Scientist: The target is D-dopachrome decarboxylase from Neoheterodontei: MPLCFIYTNLKSECFGEDFEENFISCLADTLSKPKDRITVILNAGSRMTYAGEKQDGVLCQIHSIGVFDQERNPDYFHKLCSWLSAETKLEPSRITLQFIDLPAHMVKKGL

The starting nanobody, numbered sequentially along its chain: EVQLVESGGGLVQAGGSLRLSCVASGISIKGKLMAWYRQPPGNERDWVATIYKDKTVYADSVKGRFTVSRDNAKNTLYLQMNSLEPEDTATYYCWDYKNDIWGQGTLVTVSS

Folding the sequences together gives this model.
Amino acid sequence: MPLCFIYTNLKSECFGEDFEENFISCLADTLSKPKDRITVILNAGSRMTYAGEKQDGVLCQIHSIGVFDQERNPDYFHKLCSWLSAETKLEPSRITLQFIDLPAHMVKKGL
Amino acid sequence: EVQLVESGGGLVQAGGSLRLSCVASGISIKGKLMAWYRQPPGNERDWVATIYKDKTVYADSVKGRFTVSRDNAKNTLYLQMNSLEPEDTATYYCWDYKNDIWGQGTLVTVSS
Repeated sequence: MPLCFIYTNLKSECFGEDFEENFISCLADTLSKPKDRITVILNAGSRMTYAGEKQDGVLCQIHSIGVFDQERNPDYFHKLCSWLSAETKLEPSRITLQFIDLPAHMVKKGL
Repeated sequence: EVQLVESGGGLVQAGGSLRLSCVASGISIKGKLMAWYRQPPGNERDWVATIYKDKTVYADSVKGRFTVSRDNAKNTLYLQMNSLEPEDTATYYCWDYKNDIWGQGTLVTVSS
């Protein structure tokens, strides 16, 4: 069950109404996970610094079961960073991705 | 089958201009995420520019000098390179995000 948190000081107006839905499709394709198992939370307009400076940036944390490892992660970083860069008009160096691998027993959808 | 073929590279003097082309087959490039990268001699491949729908973004080193565009009728991605510098010497590649496909590259050499 992939869970994605996006934190950015970019204003909400920089993101289209369909941004979260479009990013779910991007994540589903990239991680090979069903779209209906993916949640995206956009925290736009955050008070933040990026890389120690008062500058525009995006932090994207992705939690998922069994998809992240040393061999696959570089391709994930490239594709997700490229998509986010294009969508936000920020160069890739302004986008940080964090992957959190979860054991299956650490996450459960309620009954 | 998706294929990308770059062309338009060559030798140019500093301050000159070149236009690179990337002809796609097997896909339509309309509205799609496409990018240009370059590999300087002996170095890793560096990102240059991205186009997606109406959005473009450029590396700081080329901003104001390079322009990415596309011609949907010709299914071709372009990179217009102006005010070329010796540091722009590299093999230039186009990249298709969706299929993760690269062209063979086209060499640009900028002499001082």

Colleague: Every structure here is modelled, and every statement about binding is a prediction from a computed interface score, not a measurement.

Scientist: What do Y52→F and K55→G do in the nanobody's CDR2? Y52 rests against target A86 and E87. K55 touches target K89 and holds E87 through a salt bridge and a hydrogen bond to its backbone.

Colleague: The variant ranks far lower, with no reliable placement on the target. Losing the hydroxyl, losing the lysine or loosening the loop with glycine could each contribute.

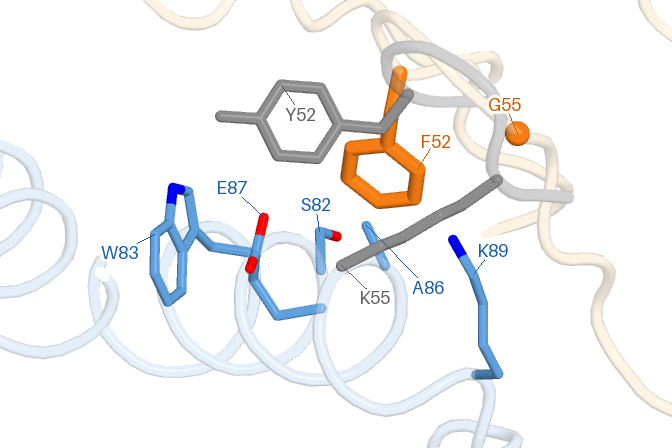
Y52→F and K55→G near target A86, E87 and K89, with old side chains gray, new ones orange and target residues blue. These views use one predicted model apiece and draw its polar contacts as dashes; the text follows the consensus of the predictions, so the two can differ.

Scientist: Back on the starting design, what about K55→D, reversing the charge beside target E87 and K89, with Y58→T, where the tyrosine only grazes target E91?

Colleague: Predicted binding is improved, and this becomes the best design so far. D55 gives up target E87 and forms a salt bridge with K89, while T58 stays peripheral. Putting an acid beside that lysine probably helps, though the two mutations aren't separated.

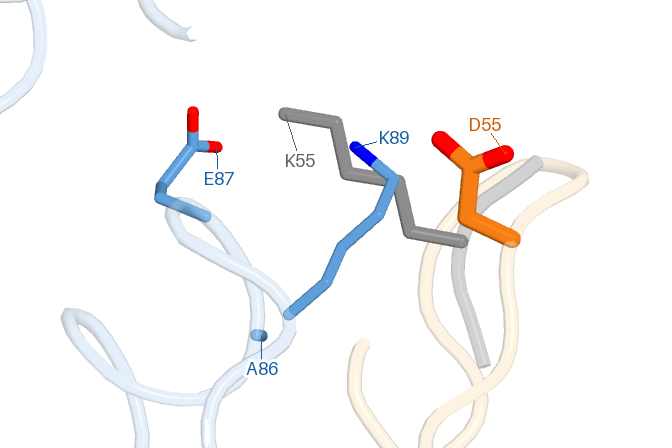
K55→D beside target A86, E87 and K89.

Scientist: In CDR3, D100 sits close to another acid, target D75. How does D100→S fare?

Colleague: It is predicted to stabilize the complex and is carried forward. S100 hydrogen-bonds to target D75, and the backbone of nanobody K98 regains a hydrogen bond to target K79. Serine likely replaces repulsion with a partner the carboxylate can use.

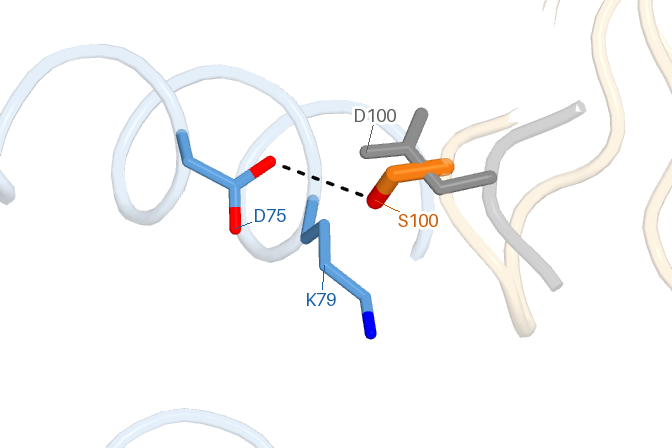
D100→S beside target D75 and K79.

Scientist: Take L33→I in CDR1 with Y52→W. The leucine lies against target W83 and A86, and the tyrosine against A86.

Colleague: That is far inferior by the score, and the model finds no convincing pose. Both old residues meet the same alanine, so a branch nearer the backbone and a larger ring may be hard to fit together.

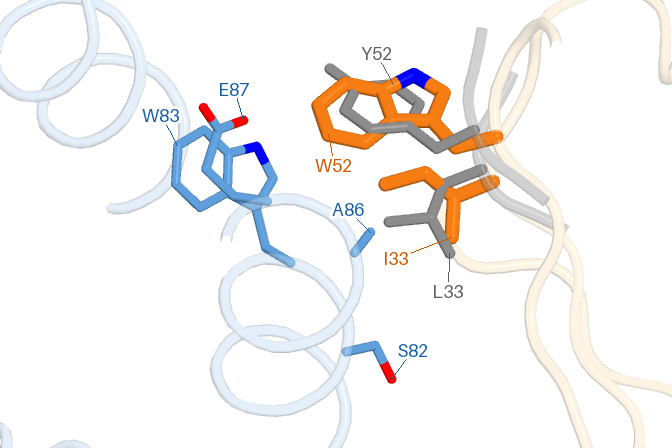
L33→I and Y52→W around target S82, W83, A86 and E87.

Scientist: And S100→V, at the serine that hydrogen-bonds to target D75?

Colleague: It is predicted to impair binding severely. Valine still touches target D75, but has no hydroxyl to offer, which probably leaves the carboxylate poorly satisfied. A new salt bridge from nanobody K98 to target D29 doesn't compensate.

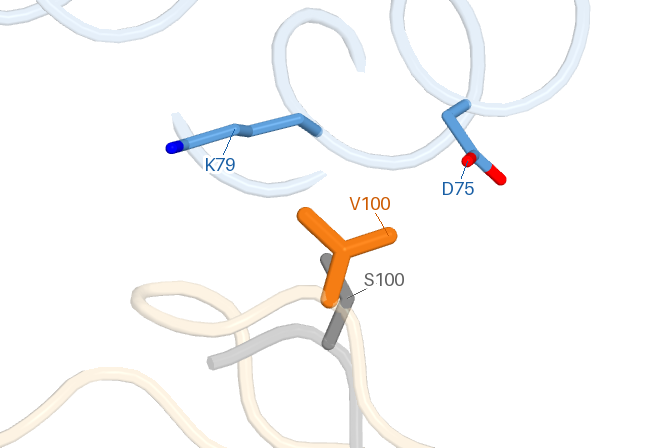
S100→V next to target D75 and K79.

Scientist: Suppose A59→K is paired with W95→N. A59 in CDR2 skims target E91, while W95 in CDR3 spreads across target H78, K79 and S82.

Colleague: The pair ranks much lower. K59 remains marginal. N95 hydrogen-bonds to target H78, but the broad packing disappears, as does the hydrogen bond from nanobody Y37 to H78. Losing the large ring is the likelier cause.

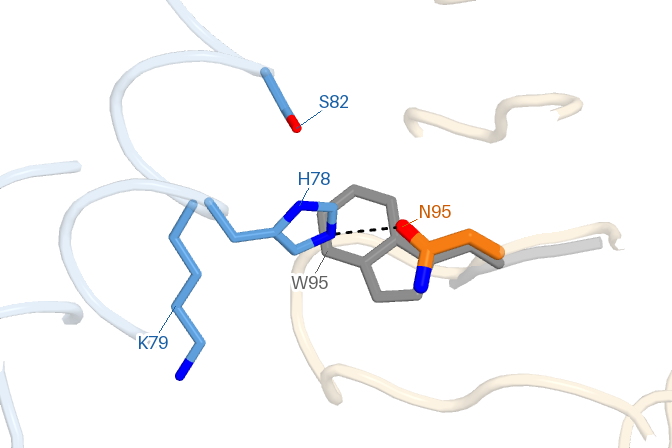
W95→N facing target H78, K79 and S82.

Scientist: What happens with T56→V and Y97→L? T56 in CDR2 brushes target K89, and Y97 in CDR3 leans on target K79 and W83.

Colleague: Predicted binding is sharply reduced, and the nanobody shifts position. V56 makes no lasting contact, and L97 keeps only target K79. Leucine may cover this surface less well than a ring, though the valine could share responsibility.

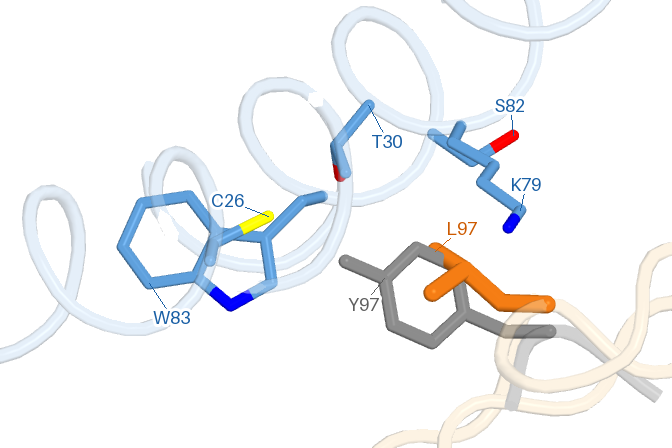
Y97→L among target C26, T30, K79, S82 and W83.

Scientist: Consider W95→N with Y97→D, changing the rings that together cover target H78, K79, S82 and W83.

Colleague: They are predicted to destabilize the complex greatly, and no dependable pose emerges. Aspartate might in principle pair with target K79, but two small polar side chains probably cannot replace so much buried surface.

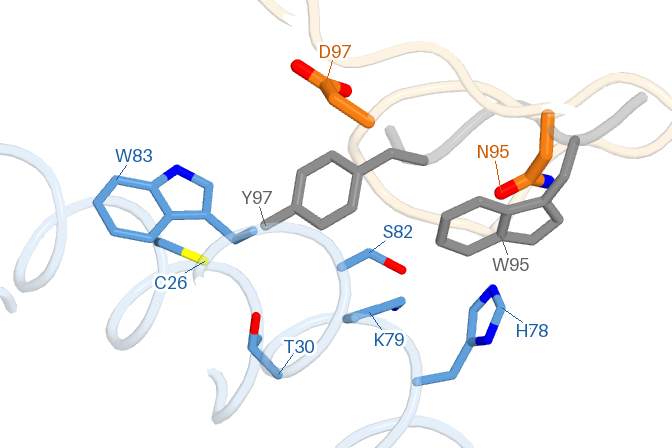
W95→N and Y97→D near target H78, K79, S82 and W83.

Scientist: How about W95→H alone, putting a different ring against target H78, K79 and S82?

Colleague: It ranks far lower, and the model cannot place it with confidence. This single mutation shows that the tryptophan matters in its own right. Histidine is presumably too small and polar to cover that stretch of helix.

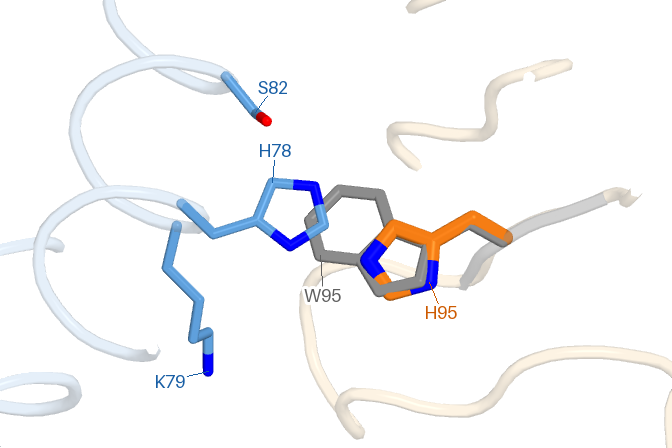
W95→H laid onto the earlier design's pose, beside target H78, K79 and S82.

Scientist: In CDR2, Y52 touches target A86 and D55 pairs with target K89. What follows from Y52→R with D55→N?

Colleague: The variant is much inferior by the score. R52 keeps target A86 and gains a salt bridge to E87, but neutral N55 only grazes A86 and K89. The new ion pair apparently doesn't repay the loss of the old one and the ring.

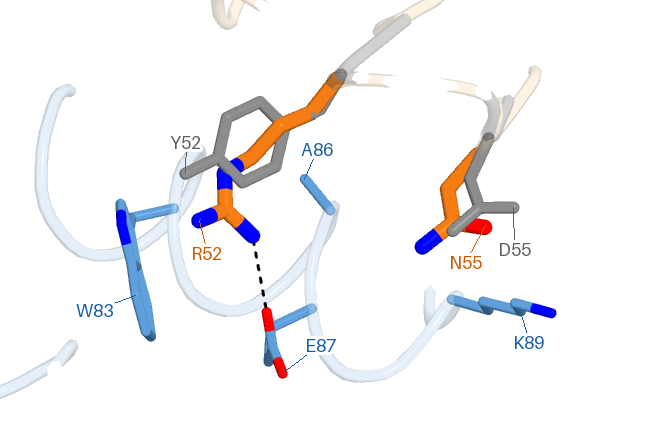
Y52→R and D55→N near target W83, A86, E87 and K89.

Scientist: What of L33→F, where leucine meets target W83 and A86, combined with D55→S at the salt bridge to target K89?

Colleague: Predicted binding falls steeply, with no trustworthy pose. Phenylalanine may crowd the helix, and serine cannot supply the negative charge, but their effects can't be told apart.

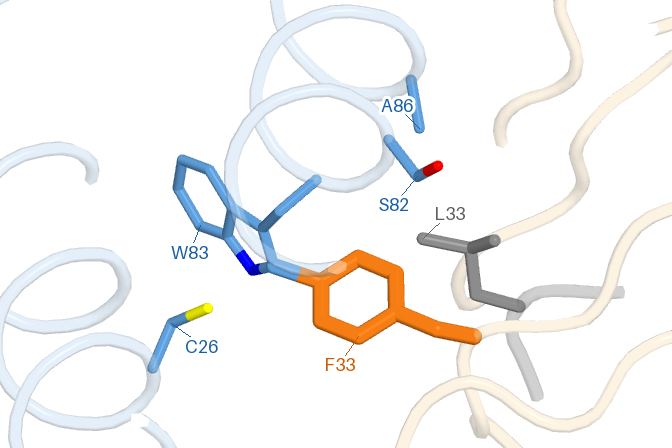
L33→F near target C26, S82, W83 and A86.

Scientist: Now combine L33→I and Y97→L. Both old residues touch target W83, with L33 also on A86 and Y97 on K79.

Colleague: This ranks lower, though less drastically. I33 keeps the leucine's partners, and L97 reaches target K79, S82 and W83. Nanobody K98 gains a salt bridge to target D29, while nanobody D60 loses its packing against target E91. The contacts don't clearly explain the drop, but the hydrophobic fit may be looser.

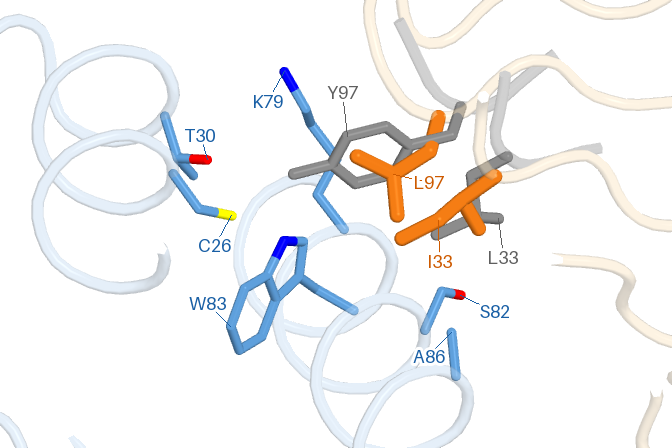
L33→I and Y97→L around target K79, S82, W83 and A86.

Scientist: What about T50→S and Y52→R in CDR2? T50 just reaches target A86, and Y52 rests on it.

Colleague: They are predicted to impair binding heavily. S50 has no stable contact, and R52 bridges to target E87 without packing on A86. Nanobody L33 also loses target W83, and nanobody K98 its backbone hydrogen bond to target K79. Again, arginine's ion pair seems a poor trade for the ring.

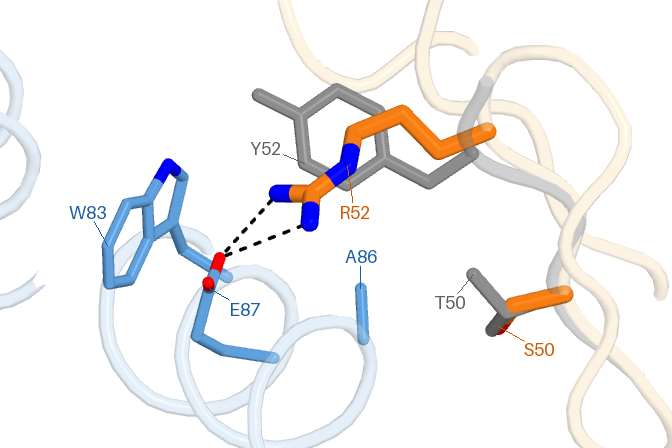
T50→S and Y52→R near target W83, A86 and E87.

Scientist: How do K32→E and Y97→W do? K32 in CDR1 has no consistent target contact, and Y97 lies on target K79 and W83.

Colleague: The variant is superior by the score and becomes the best design so far. W97 keeps both partners, reaches target C26 and hydrogen-bonds with K79, including its backbone. Nanobody Y52 now packs against and hydrogen-bonds to target W83. The larger ring plausibly fills the site better. E32 makes no steady contact, although its charge could still contribute.

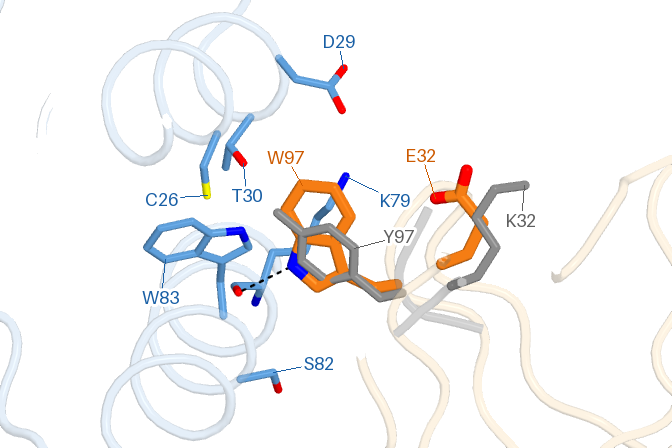
K32→E and Y97→W, with target C26, D29, T30, K79, S82 and W83.

Scientist: From there, take L33→A and S100→D. L33 now contacts target S82, W83 and A86, and S100 hydrogen-bonds to target D75.

Colleague: Predicted binding is greatly reduced, and the pose is unresolved. Alanine probably leaves a gap, while aspartate restores the like-charge pairing with target D75 that was already unfavorable by the score.

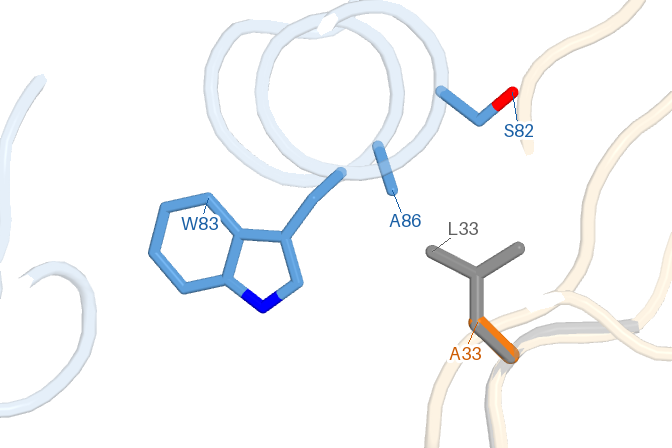
L33→A laid onto the earlier design's pose, near target S82, W83 and A86.

Scientist: And L33→Y at that same patch of target S82, W83 and A86, with T56→D, where threonine lightly touches target K89?

Colleague: It ranks far lower, without a credible docked arrangement. Tyrosine may be too bulky, as phenylalanine may have been, but the added acid's part is unknown.

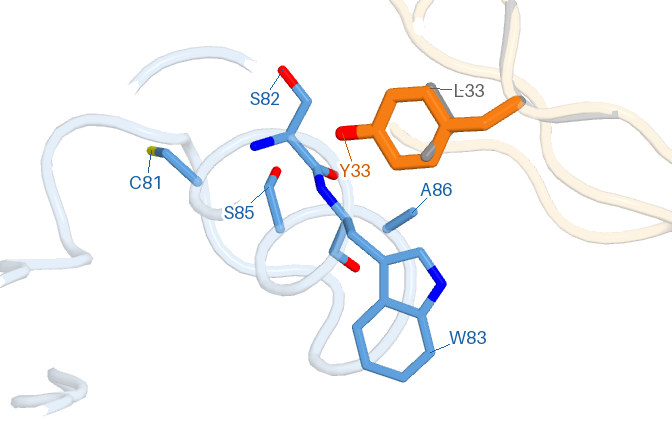
L33→Y laid onto the earlier design's pose, near target C81, S82, W83, S85 and A86.

Scientist: What about L33→I with Y52→V? Alongside the leucine's patch, Y52 covers target W83, A86 and E87 and hydrogen-bonds to W83.

Colleague: A large destabilization is predicted. I33 retains only target W83, and V52 scarcely reaches A86. Valine lacks both the reach and the hydroxyl of tyrosine, which likely leaves this part of the helix poorly covered.

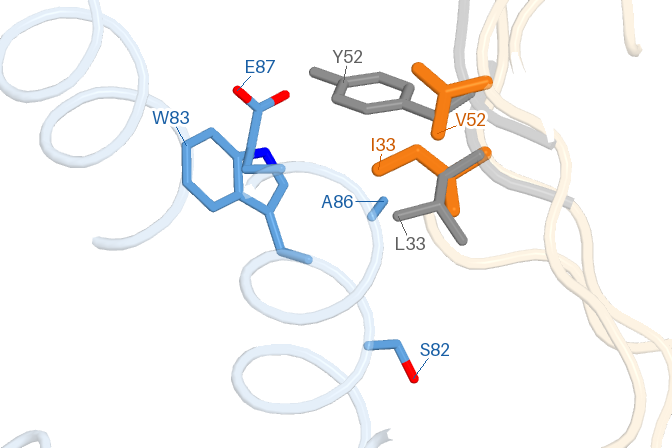
L33→I and Y52→V facing target S82, W83, A86 and E87.

Scientist: How does V57→M fare with W97→D? V57 in CDR2 sits against target K89, and W97 against target C26, K79 and W83.

Colleague: It is far inferior by the score, with no settled pose. As with the earlier aspartate at 97, a small charged group probably suits this largely hydrophobic spot badly. Methionine's own effect isn't isolated.

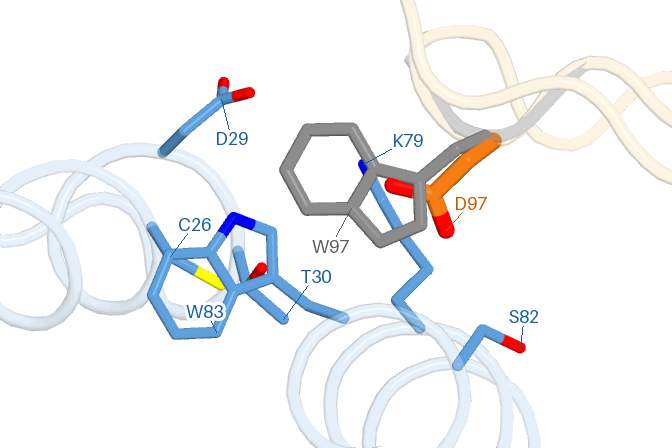
W97→D laid onto the earlier design's pose, near target C26, K79, S82 and W83.

Scientist: Which design comes out best overall?

Colleague: The one carrying K32→E, K55→D, Y58→T, Y97→W and D100→S. It ranks far above the start, and its interface is predicted with confidence: EVQLVESGGGLVQAGGSLRLSCVASGISIKGELMAWYRQPPGNERDWVATIYKDDTVTADSVKGRFTVSRDNAKNTLYLQMNSLEPEDTATYYCWDWKNSIWGQGTLVTVSS

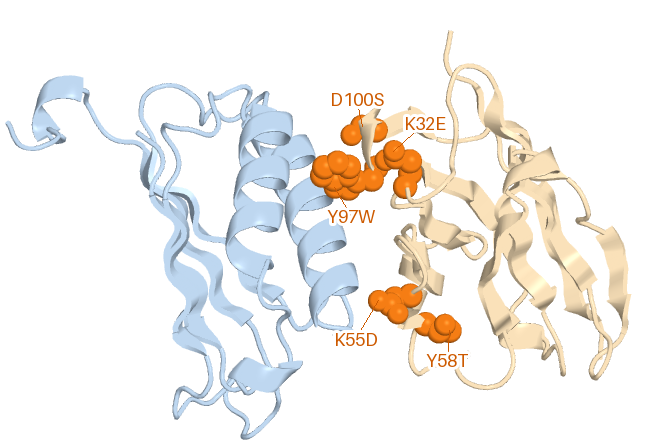
The final complex, with the target pale blue, the nanobody pale orange and side chains that differ from the start as orange spheres.

Scientist: So what does this target want from a binder?

Colleague: The predictions favor broad, well-fitted packing along the target helix from H78 to E87. On the nanobody, that means tryptophan at 95 over target H78, K79 and S82, tryptophan at 97 reaching target C26 and W83, leucine at 33, and tyrosine at 52 to pack and hydrogen-bond at target W83. Framework residues also take part, with Y37 and W102 at target H78 and W47 at target E91 and P92, though none of these is varied.

At the edges, they favor an acid at nanobody position 55 facing target K89, and a small hydrogen-bond donor at 100 facing target D75. They disfavor an acid or valine at 100, smaller side chains at 95 and 97, and trading the ring at 52 for an ion pair. Every variant changing 33 or 52 ranks lower, although each carries a second mutation. The firmest evidence, from single mutations, is for keeping W95 and placing serine at 100.